Biochemist: The target is a DUF3592 domain-containing protein from Chitinophagaceae, possibly a single domain of it, with this sequence: MQDKAINKYIKYILFGGILLGITYMFFTGRIMSEKLKEKGVYKLGIISDIRNGKNGALHTCNYIYHGESFTTKFTAAGLGLQKGNLIFINFLPSDPKVCNPLYEIKVPPCLTIESSPEEGWKKLPPDTCR

The starting nanobody, numbered sequentially rather than by an antibody scheme, is: EVQLVESGGGLVQAGESLRLSCAASGSIFKLAATGWYRQPPGKQREGVAAILGDDITDYAESVKGRFAISKANAKNTVYLQMNSLRPEDTAVYYCKVDDGDDDYWGQGTQVTVSS

Modelled complex:
């Protein structure tokens, strides 16, 4: 009976630890998403590689901020992107590894990588290309 | 597996130039963001220069106009040309490769600039 009670306590502690971990991850994810919406900037990133796979194509995208380069990856199908194409990246200036590659937003065709301001846009630029 | 080897550091006088090299092995060099960092004595590591693809570059404000980053894809090597060196450029210089999942760092090369 003592071993049964100890096993019950161990199960209860492990379950509680899992729930606390999930709760922590949920709140930290919400905090980061809100920081990105409030304090994030937009810059153009460049697709450096696309590798086809079983569940879509893995895209590698690079972007630069203040002398530092960053890489993000995403898997998607049917985008029609090629190496050298541009996408918008939303990221935190304080921690640019925290980013959201906005691959479903069409980049206006007149924009180039140099079109991004050094500090980035606060809002996505409008499509004013002729 | 990615391995990074820096070279080209040394002792120079203020106003002189050095060229650092970082040779990368493995398949991800052409695909990953690459750049140079430095750690001055008693300070935290800081970004110096970055390159995307072959020719899209950015620099820390303190080195802009003096340093130039470039890449030789045939040699899997990234370079840092450092001109008009100052005593405050004294640091251990590291190259970094960021493949989106992991950061890979070289072991560093010492650059010392005497007045």
């Amino acid at each position: 009976m003592q071993d049964k009670a100890i096993n019950k306590y161990i199960k209860y502690i492990l379950f509680g630890g899992i729930l606390l971990g999930i709760t922590y991850m949920f709140f930290t994810g919400r905090i980061m998403s809100e920081k990105l919406k409030e304090k994030g900037v937009y810059k153009l990133g460049i697709i450096s590689d696309i590798r086809n796979g079983k569940n879509g194509a893995l895209h590698t995208c690079n972007y630069i901020y203040h002398g530092e380069s960053f890489t993000t990856k995403f898997t998607a199908a049917g985008l029609g992107l090629q190496k050298g194409n541009l996408i918008f990246i939303n990221f935190l200036p304080s921690d640019p590894k925290v980013c959201n590659p906005l691959y479903e937003i069409k980049v206006p065709p007149c924009l180039t990588i140099e079109s991004s301001p050094e500090e980035g846009w606060k809002k996505l630029p409008p499509d004013t290309c002729r | 597996e990615v391995q990074l080897v820096e070279s080209g550091g040394g002792l120079v006088q203020a106003g002189e130039s050095l060229r650092l090299s970082c040779a990368a092995s493995g398949s991800i060099f052409k695909l990953a963001a690459t750049g140079w960092y430095r750690q001055p004595p008693g300070k935290q590591r800081e970004g110096v220069a970055a390159i995307l693809g072959d020719d899209i570059t950015d620099y820390a404000e303190s080195v802009k106009g003096r340093f130039a980053i470039s890449k030789a894809n045939a040699k899997n090597t990234v370079y840092l040309q450092m001109n008009s060196l100052r005593p405050e450029d004294t640091a251990v210089y590291y190259c970094k490769v960021d493949d989106g999942d992991d950061d890979y760092w070289g072991q560093g090369t010492q650059v010392t600039v005497s007045s």

Where does it sit?

Structural biologist: Mainly on the target's strands, around Ile46, Asn62, Ile64 and Thr71, and on loops carrying His66, Gly67, Ile113, Glu114 and Glu118. All three CDRs and part of the framework take part. The structures and every change in binding are predictions, not measurements.

Biochemist: What does Ala50Trp do in CDR2?

Structural biologist: It is disfavored by the calculation. Ala50 rests against the target's Ile64, Glu68 and Ser69, and with tryptophan no reliable pose emerges. The indole is probably too bulky for that space, so the starting design remains the baseline.

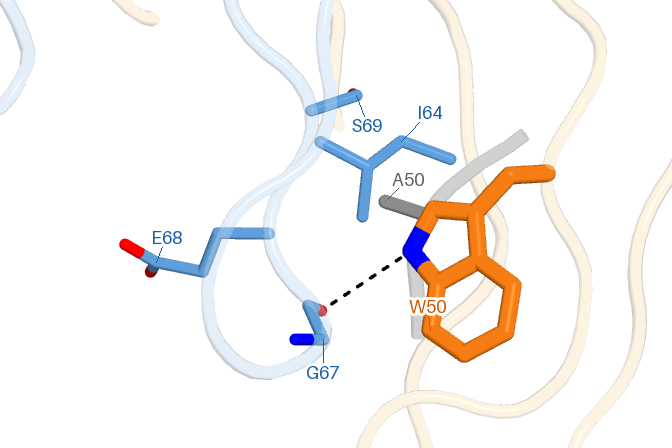
Ala50Trp near the target's Ile64, Gly67, Glu68 and Ser69, with the old side chain gray, the new one orange and target residues blue. In every panel, a dashed line is a polar contact in that particular model; some don't hold up in repeat predictions, and the text doesn't count them.

Biochemist: And Ile56Ala, in the same loop?

Structural biologist: That variant is far superior by the score and becomes the baseline. Alanine keeps isoleucine's contact with the target's Ile113 and also meets Glu114. The binder's Leu52 now reaches Ile113 too, while its Tyr37 and Val48 gain backbone hydrogen bonds to the target's Ser69 and Gly67, though its Asp58 loses one to Gly67. Removing the branched side chain may let the whole face settle more closely.

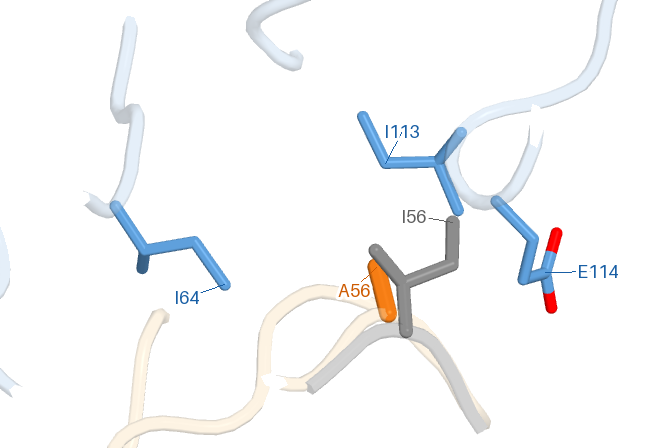
Ile56Ala beside the target's Ile64, Ile113 and Glu114, with the old binder laid onto the new pose.

Biochemist: How does Leu52Gln fare in CDR2?

Structural biologist: It is expected to hurt. Leu52 lies against the target's Ile46, Asn62, Tyr63, Ile64 and Ile113. Glutamine keeps most of those neighbors and hydrogen-bonds to the Asn62 backbone, but that apparently doesn't repay putting a polar amide among three isoleucines.

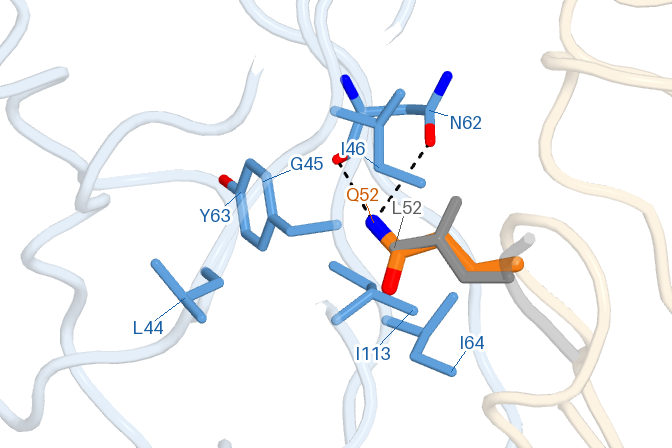
Leu52Gln among target residues including Ile46, Asn62, Tyr63, Ile64 and Ile113.

Biochemist: What about Asp55Ser, further along CDR2?

Structural biologist: The calculation favors it, and it joins the baseline. Asp55 presses against the target's Glu114, bringing two negative charges together. Serine keeps the contact and offers a hydrogen bond, so a likely repulsion gives way to an attraction.

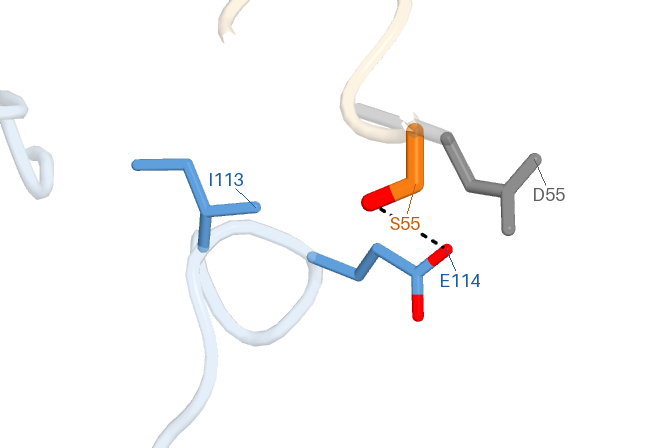
Asp55Ser next to the target's Ile113 and Glu114.

Biochemist: What happens with Asp101Ala in CDR3?

Structural biologist: It is expected to help and is carried forward. In the baseline, Asp101 forms a salt bridge with the target's Arg51 but also sits near its negative Asp49. Alanine has neither interaction and only grazes Asp49 and Lys73. The binder's Gly100 and Ala49 gain backbone hydrogen bonds to the target's Thr60 and Gly67. Those bonds and the relieved repulsion may outweigh the lost salt bridge.

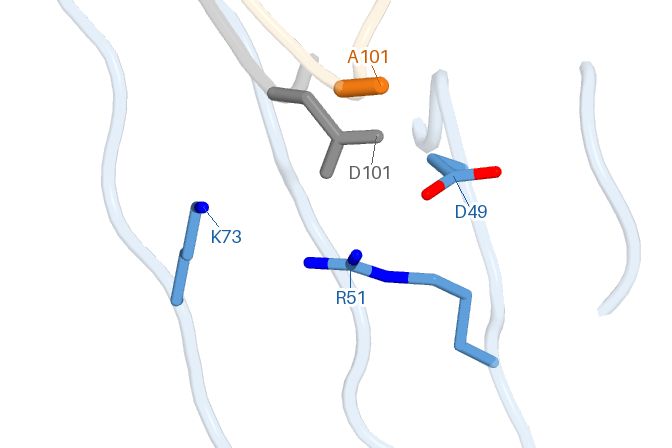
Asp101Ala near the target's Asp49, Arg51 and Lys73.

Biochemist: Returning to position 50, how does Ala50Gln compare?

Structural biologist: It is far inferior by the score. Alanine now contacts just the target's Ile64, whereas glutamine also reaches Gly67, Glu68 and Ser69 and hydrogen-bonds to the Gly67 backbone. However, the binder's Ala49 loses its own backbone bond to Gly67, and its Asp98 loses a bond to the target's Asn62. As with tryptophan, extra bulk seems to disturb the fit, despite the added contacts.

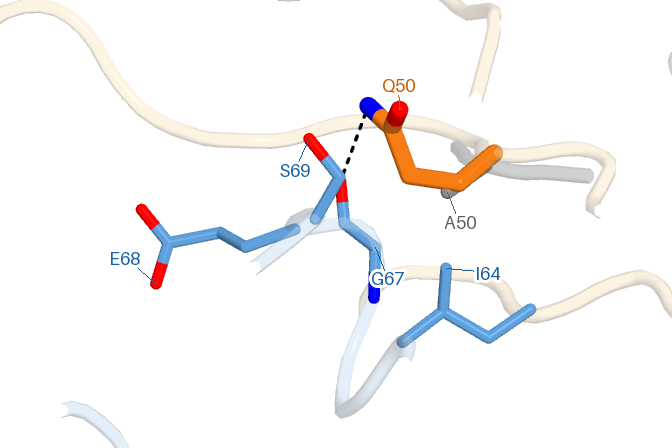
Ala50Gln against the target's Ile64, Gly67, Glu68 and Ser69.

Biochemist: And Leu31Gly in CDR1?

Structural biologist: The calculation is essentially indifferent, so leucine stays. Leu31 leans on the target's Lys83 and Gly84, while glycine only skims Ile46 and Asn62. The binder's Phe29 picks up contacts with the target's Ser48 and Lys83, which may compensate.

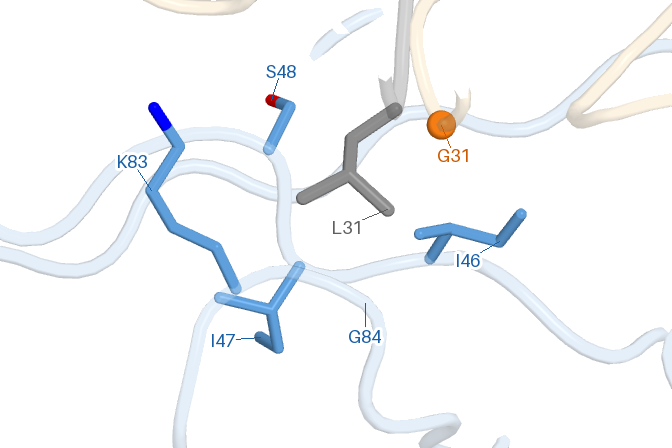
Leu31Gly near the target's Ile46, Ser48, Lys83 and Gly84.

Biochemist: What does Leu52Ala do?

Structural biologist: It is strongly disfavored by the calculation. Leucine spans the target's Ile46, Ile64 and Ile113, and with alanine the complex cannot be placed with confidence. A methyl group is nonpolar but presumably too short to fill that patch.

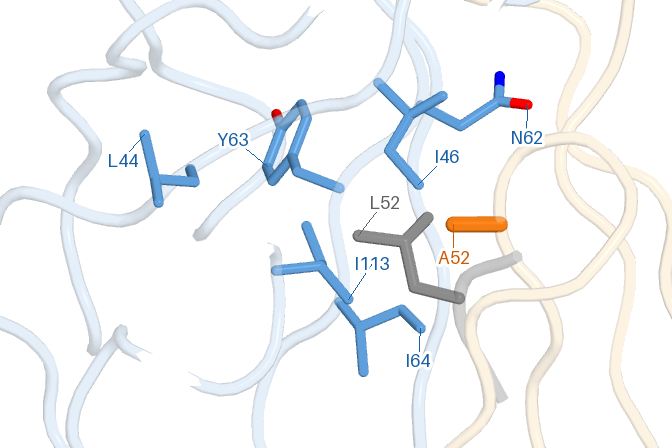
Leu52Ala amid target residues including Ile46, Tyr63, Ile64 and Ile113.

Biochemist: How about Asp98Glu in CDR3?

Structural biologist: The two are about level by the score, and aspartate is kept. Asp98 hydrogen-bonds to the target's Asn62 and Thr71. The longer glutamate retains both and adds Ser69, but the binder's Ala33 loses contact with Asn62. These changes may cancel.

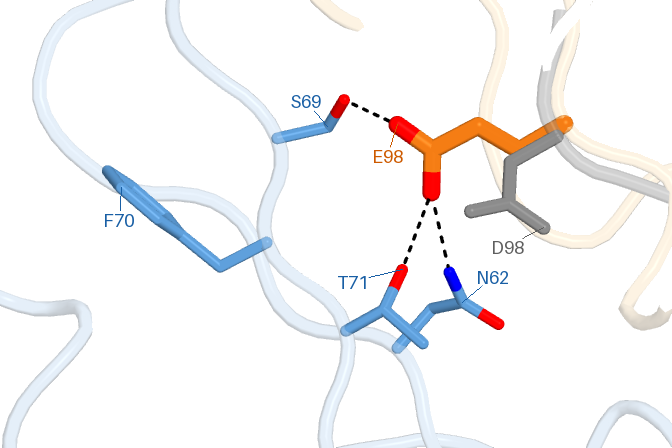
Asp98Glu by the target's Asn62, Ser69, Phe70 and Thr71.

Biochemist: And Ala101Gly?

Structural biologist: It is expected neither to help nor to hurt, so alanine remains. Alanine just brushes the target's Asp49 and Lys73, and glycine is equally marginal near Thr60, Thr71 and Lys73. The binder's Gly100 loses its bond to Thr60 without evident cost, so that bond is unlikely to explain the gain from Asp101Ala by itself.

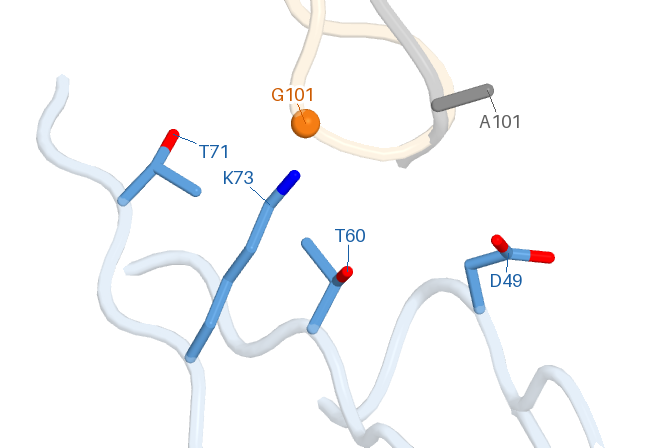
Ala101Gly near the target's Asp49, Thr60, Thr71 and Lys73.

Biochemist: What does an aromatic ring bring, with Leu31Phe?

Structural biologist: There is no real change by the score. Phenylalanine keeps leucine's contacts with the target's Lys83 and Gly84 and adds Ile46. Since glycine does about as well, this side chain seems to contribute little, and the baseline is unchanged.

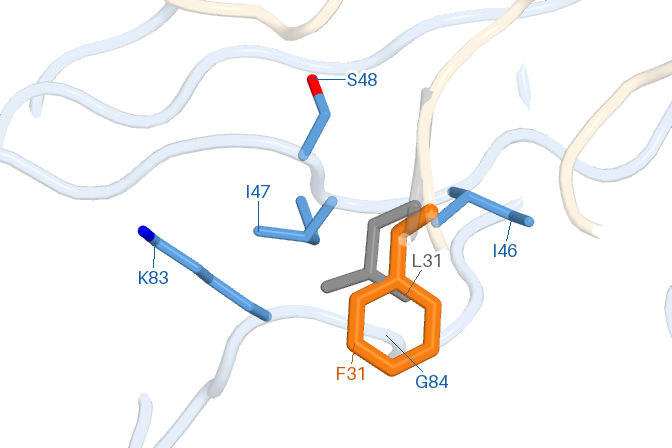
Leu31Phe beside the target's Ile46, Ser48, Lys83 and Gly84.

Biochemist: What if position 98 loses its charge, with Asp98Gln?

Structural biologist: The calculation has no clear preference, and Asp98 stays. Like glutamate, glutamine preserves the hydrogen bonds to the target's Asn62 and Thr71 and adds one to Ser69, while the binder's Ala33 again loses contact with Asn62. A negative charge appears unnecessary here.

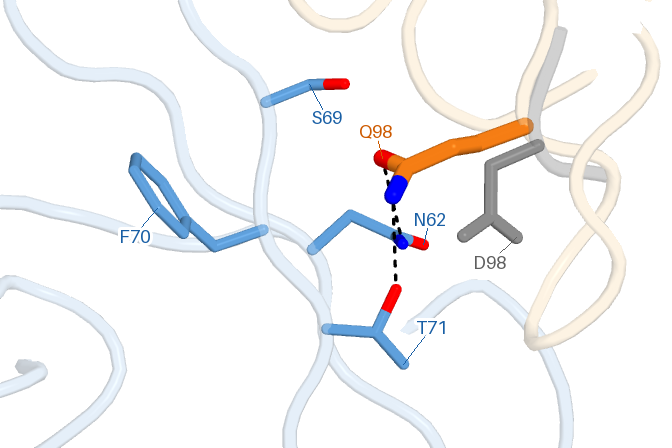
Asp98Gln alongside the target's Asn62, Ser69, Phe70 and Thr71.

Biochemist: How does Ala50Gly turn out?

Structural biologist: It is inferior by the score. Alanine's methyl group sits on the target's Ile64, whereas glycine hardly reaches Ile64 or Gly67, and the binder's Val48 loses its backbone bond to Gly67. Together with tryptophan and glutamine, this suggests a space that needs filling but holds little more than a methyl.

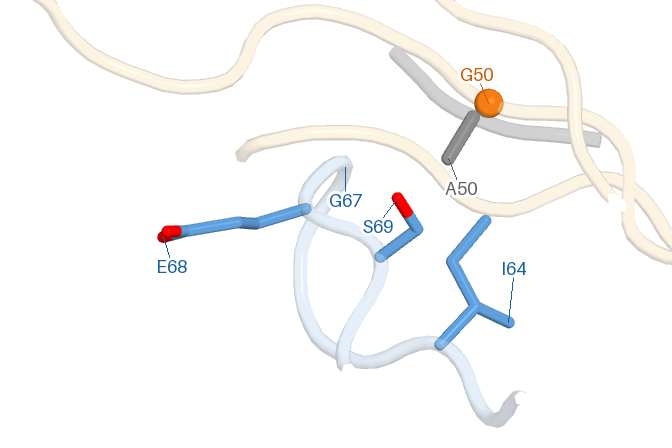
Ala50Gly facing the target's Ile64, Gly67, Glu68 and Ser69.

Biochemist: And Leu52Gly?

Structural biologist: That mutation is expected to hurt badly. Nothing replaces leucine's side chain against the target's Ile46, Ile64 and Ile113, and, as with alanine, no trustworthy pose is found. Leu52 looks like a hydrophobic anchor: glutamine's similar size preserves a pose at some cost, while the small residues don't.

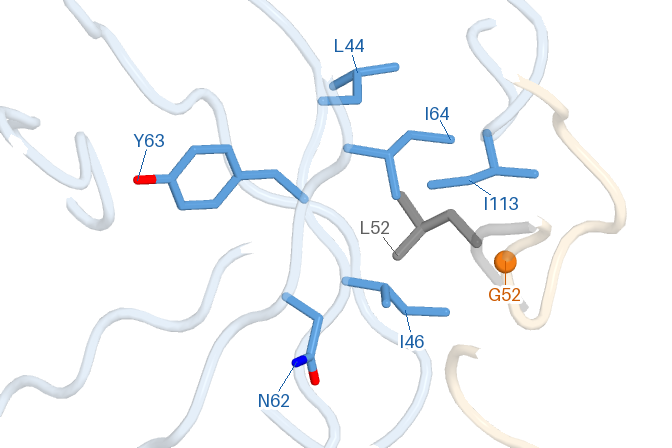
Leu52Gly near the target's Ile46, Tyr63, Ile64 and Ile113, with the variant laid onto the earlier design's pose.

Biochemist: What comes of Gly100Ser in CDR3?

Structural biologist: It is roughly tied with the baseline by the score, so glycine is retained. Gly100 makes a backbone hydrogen bond to the target's Thr60. Serine bonds instead to Asp49 and Arg51, and through its backbone to Lys73. Meanwhile the binder's Asp98 gives up the target's Asn62 and Thr71 for Ser69. The loop seems to exchange one polar network for a comparable one.

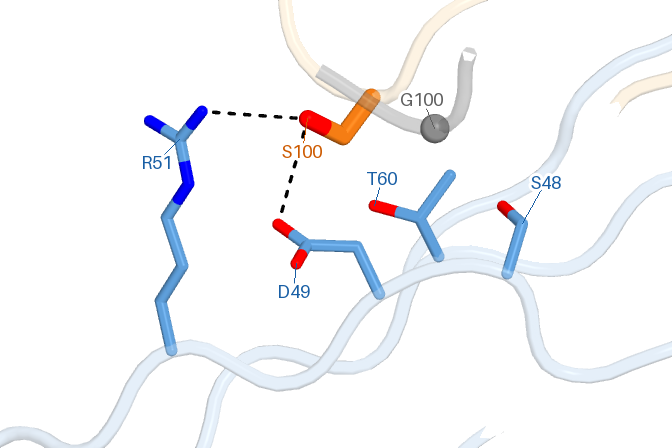
Gly100Ser near the target's Ser48, Asp49, Arg51 and Thr60.

Biochemist: And Asp58Glu in CDR2?

Structural biologist: Little change is expected, and aspartate stays. Asp58 forms a salt bridge with the target's Lys43, hydrogen-bonds to the His66 backbone and lies against Ile64, Tyr65 and His66. Glutamate keeps the salt bridge, the hydrogen bond and the Ile64 contact, and now touches Glu118. Either acid seems able to serve the main partners.

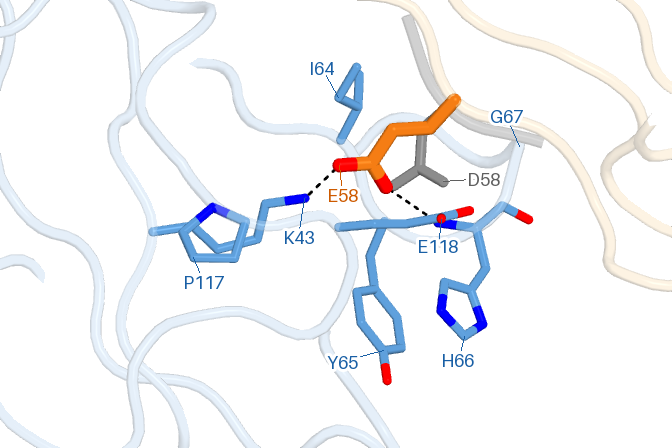
Asp58Glu among target residues including Lys43, Ile64, His66 and Glu118.

Biochemist: What about its neighbor, with Tyr59Asp?

Structural biologist: The calculation treats it as neutral, so it isn't adopted. Tyrosine and aspartate both have only glancing contact with the target's His66 and Gly67, which probably explains why such different chemistry matters so little.

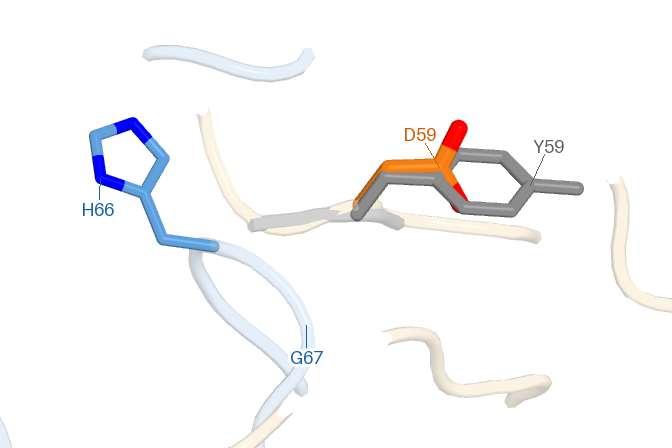
Tyr59Asp near the target's His66 and Gly67.

Biochemist: What does Ser55Asp do in the current baseline?

Structural biologist: It is heavily disfavored by the calculation, and serine stays. Aspartate replaces the hydrogen bond to the target's Glu114 with a close pairing of like charges. The binder's Ala49 and Gly100 also lose their backbone bonds to the target's Gly67 and Thr60. The direction agrees with Asp55Ser, supporting repulsion as the cause.

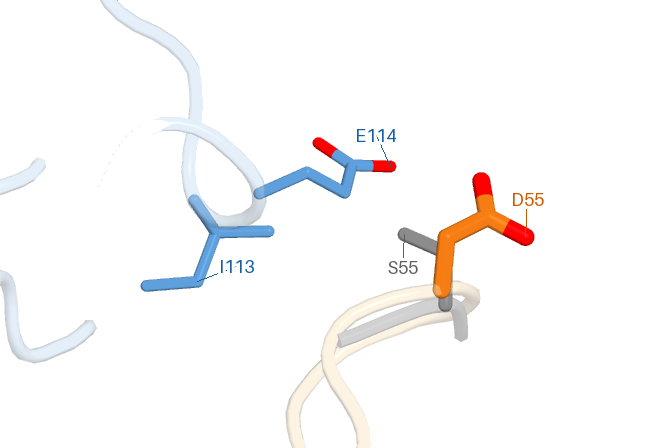
Ser55Asp beside the target's Ile113 and Glu114.

Biochemist: Which design is best overall?

Structural biologist: It is Asp55Ser+Ile56Ala+Asp101Ala, far superior to the start by the score and with a confidently predicted interface. Its sequence is: EVQLVESGGGLVQAGESLRLSCAASGSIFKLAATGWYRQPPGKQREGVAAILGDSATDYAESVKGRFAISKANAKNTVYLQMNSLRPEDTAVYYCKVDDGADDYWGQGTQVTVSS

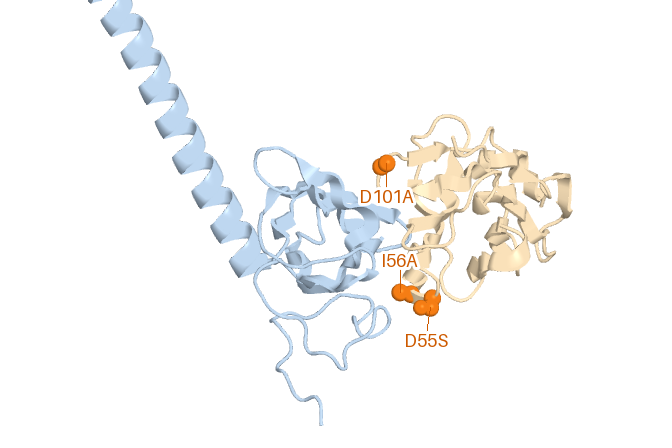
The whole final complex, with the target pale blue, the binder pale orange and the side chains that differ from the start as orange spheres.

Biochemist: So what does this target want from a binder?

Structural biologist: The predictions favor a closely fitted CDR2. They want a sizable hydrophobic side chain at binder position 52, where leucine covers the target's Ile46, Ile64 and Ile113, with alanine at 50 against Ile64 and alanine at 56 beside Ile113. At 55 they favor a neutral hydrogen-bond donor, serine, for the target's Glu114.

Around that core, either acid at binder position 58 pairs with the target's Lys43, though its importance is untested, and aspartate, glutamate or glutamine at 98 can bond to the target's Asn62 and Thr71. A small uncharged residue suits 101, while 31, 59 and 100 tolerate the substitutions tried.

The predictions argue against bulk or glycine at binder position 50, small or polar residues at 52, isoleucine at 56, and aspartate at 55 or 101, where it approaches the target's own acidic side chains.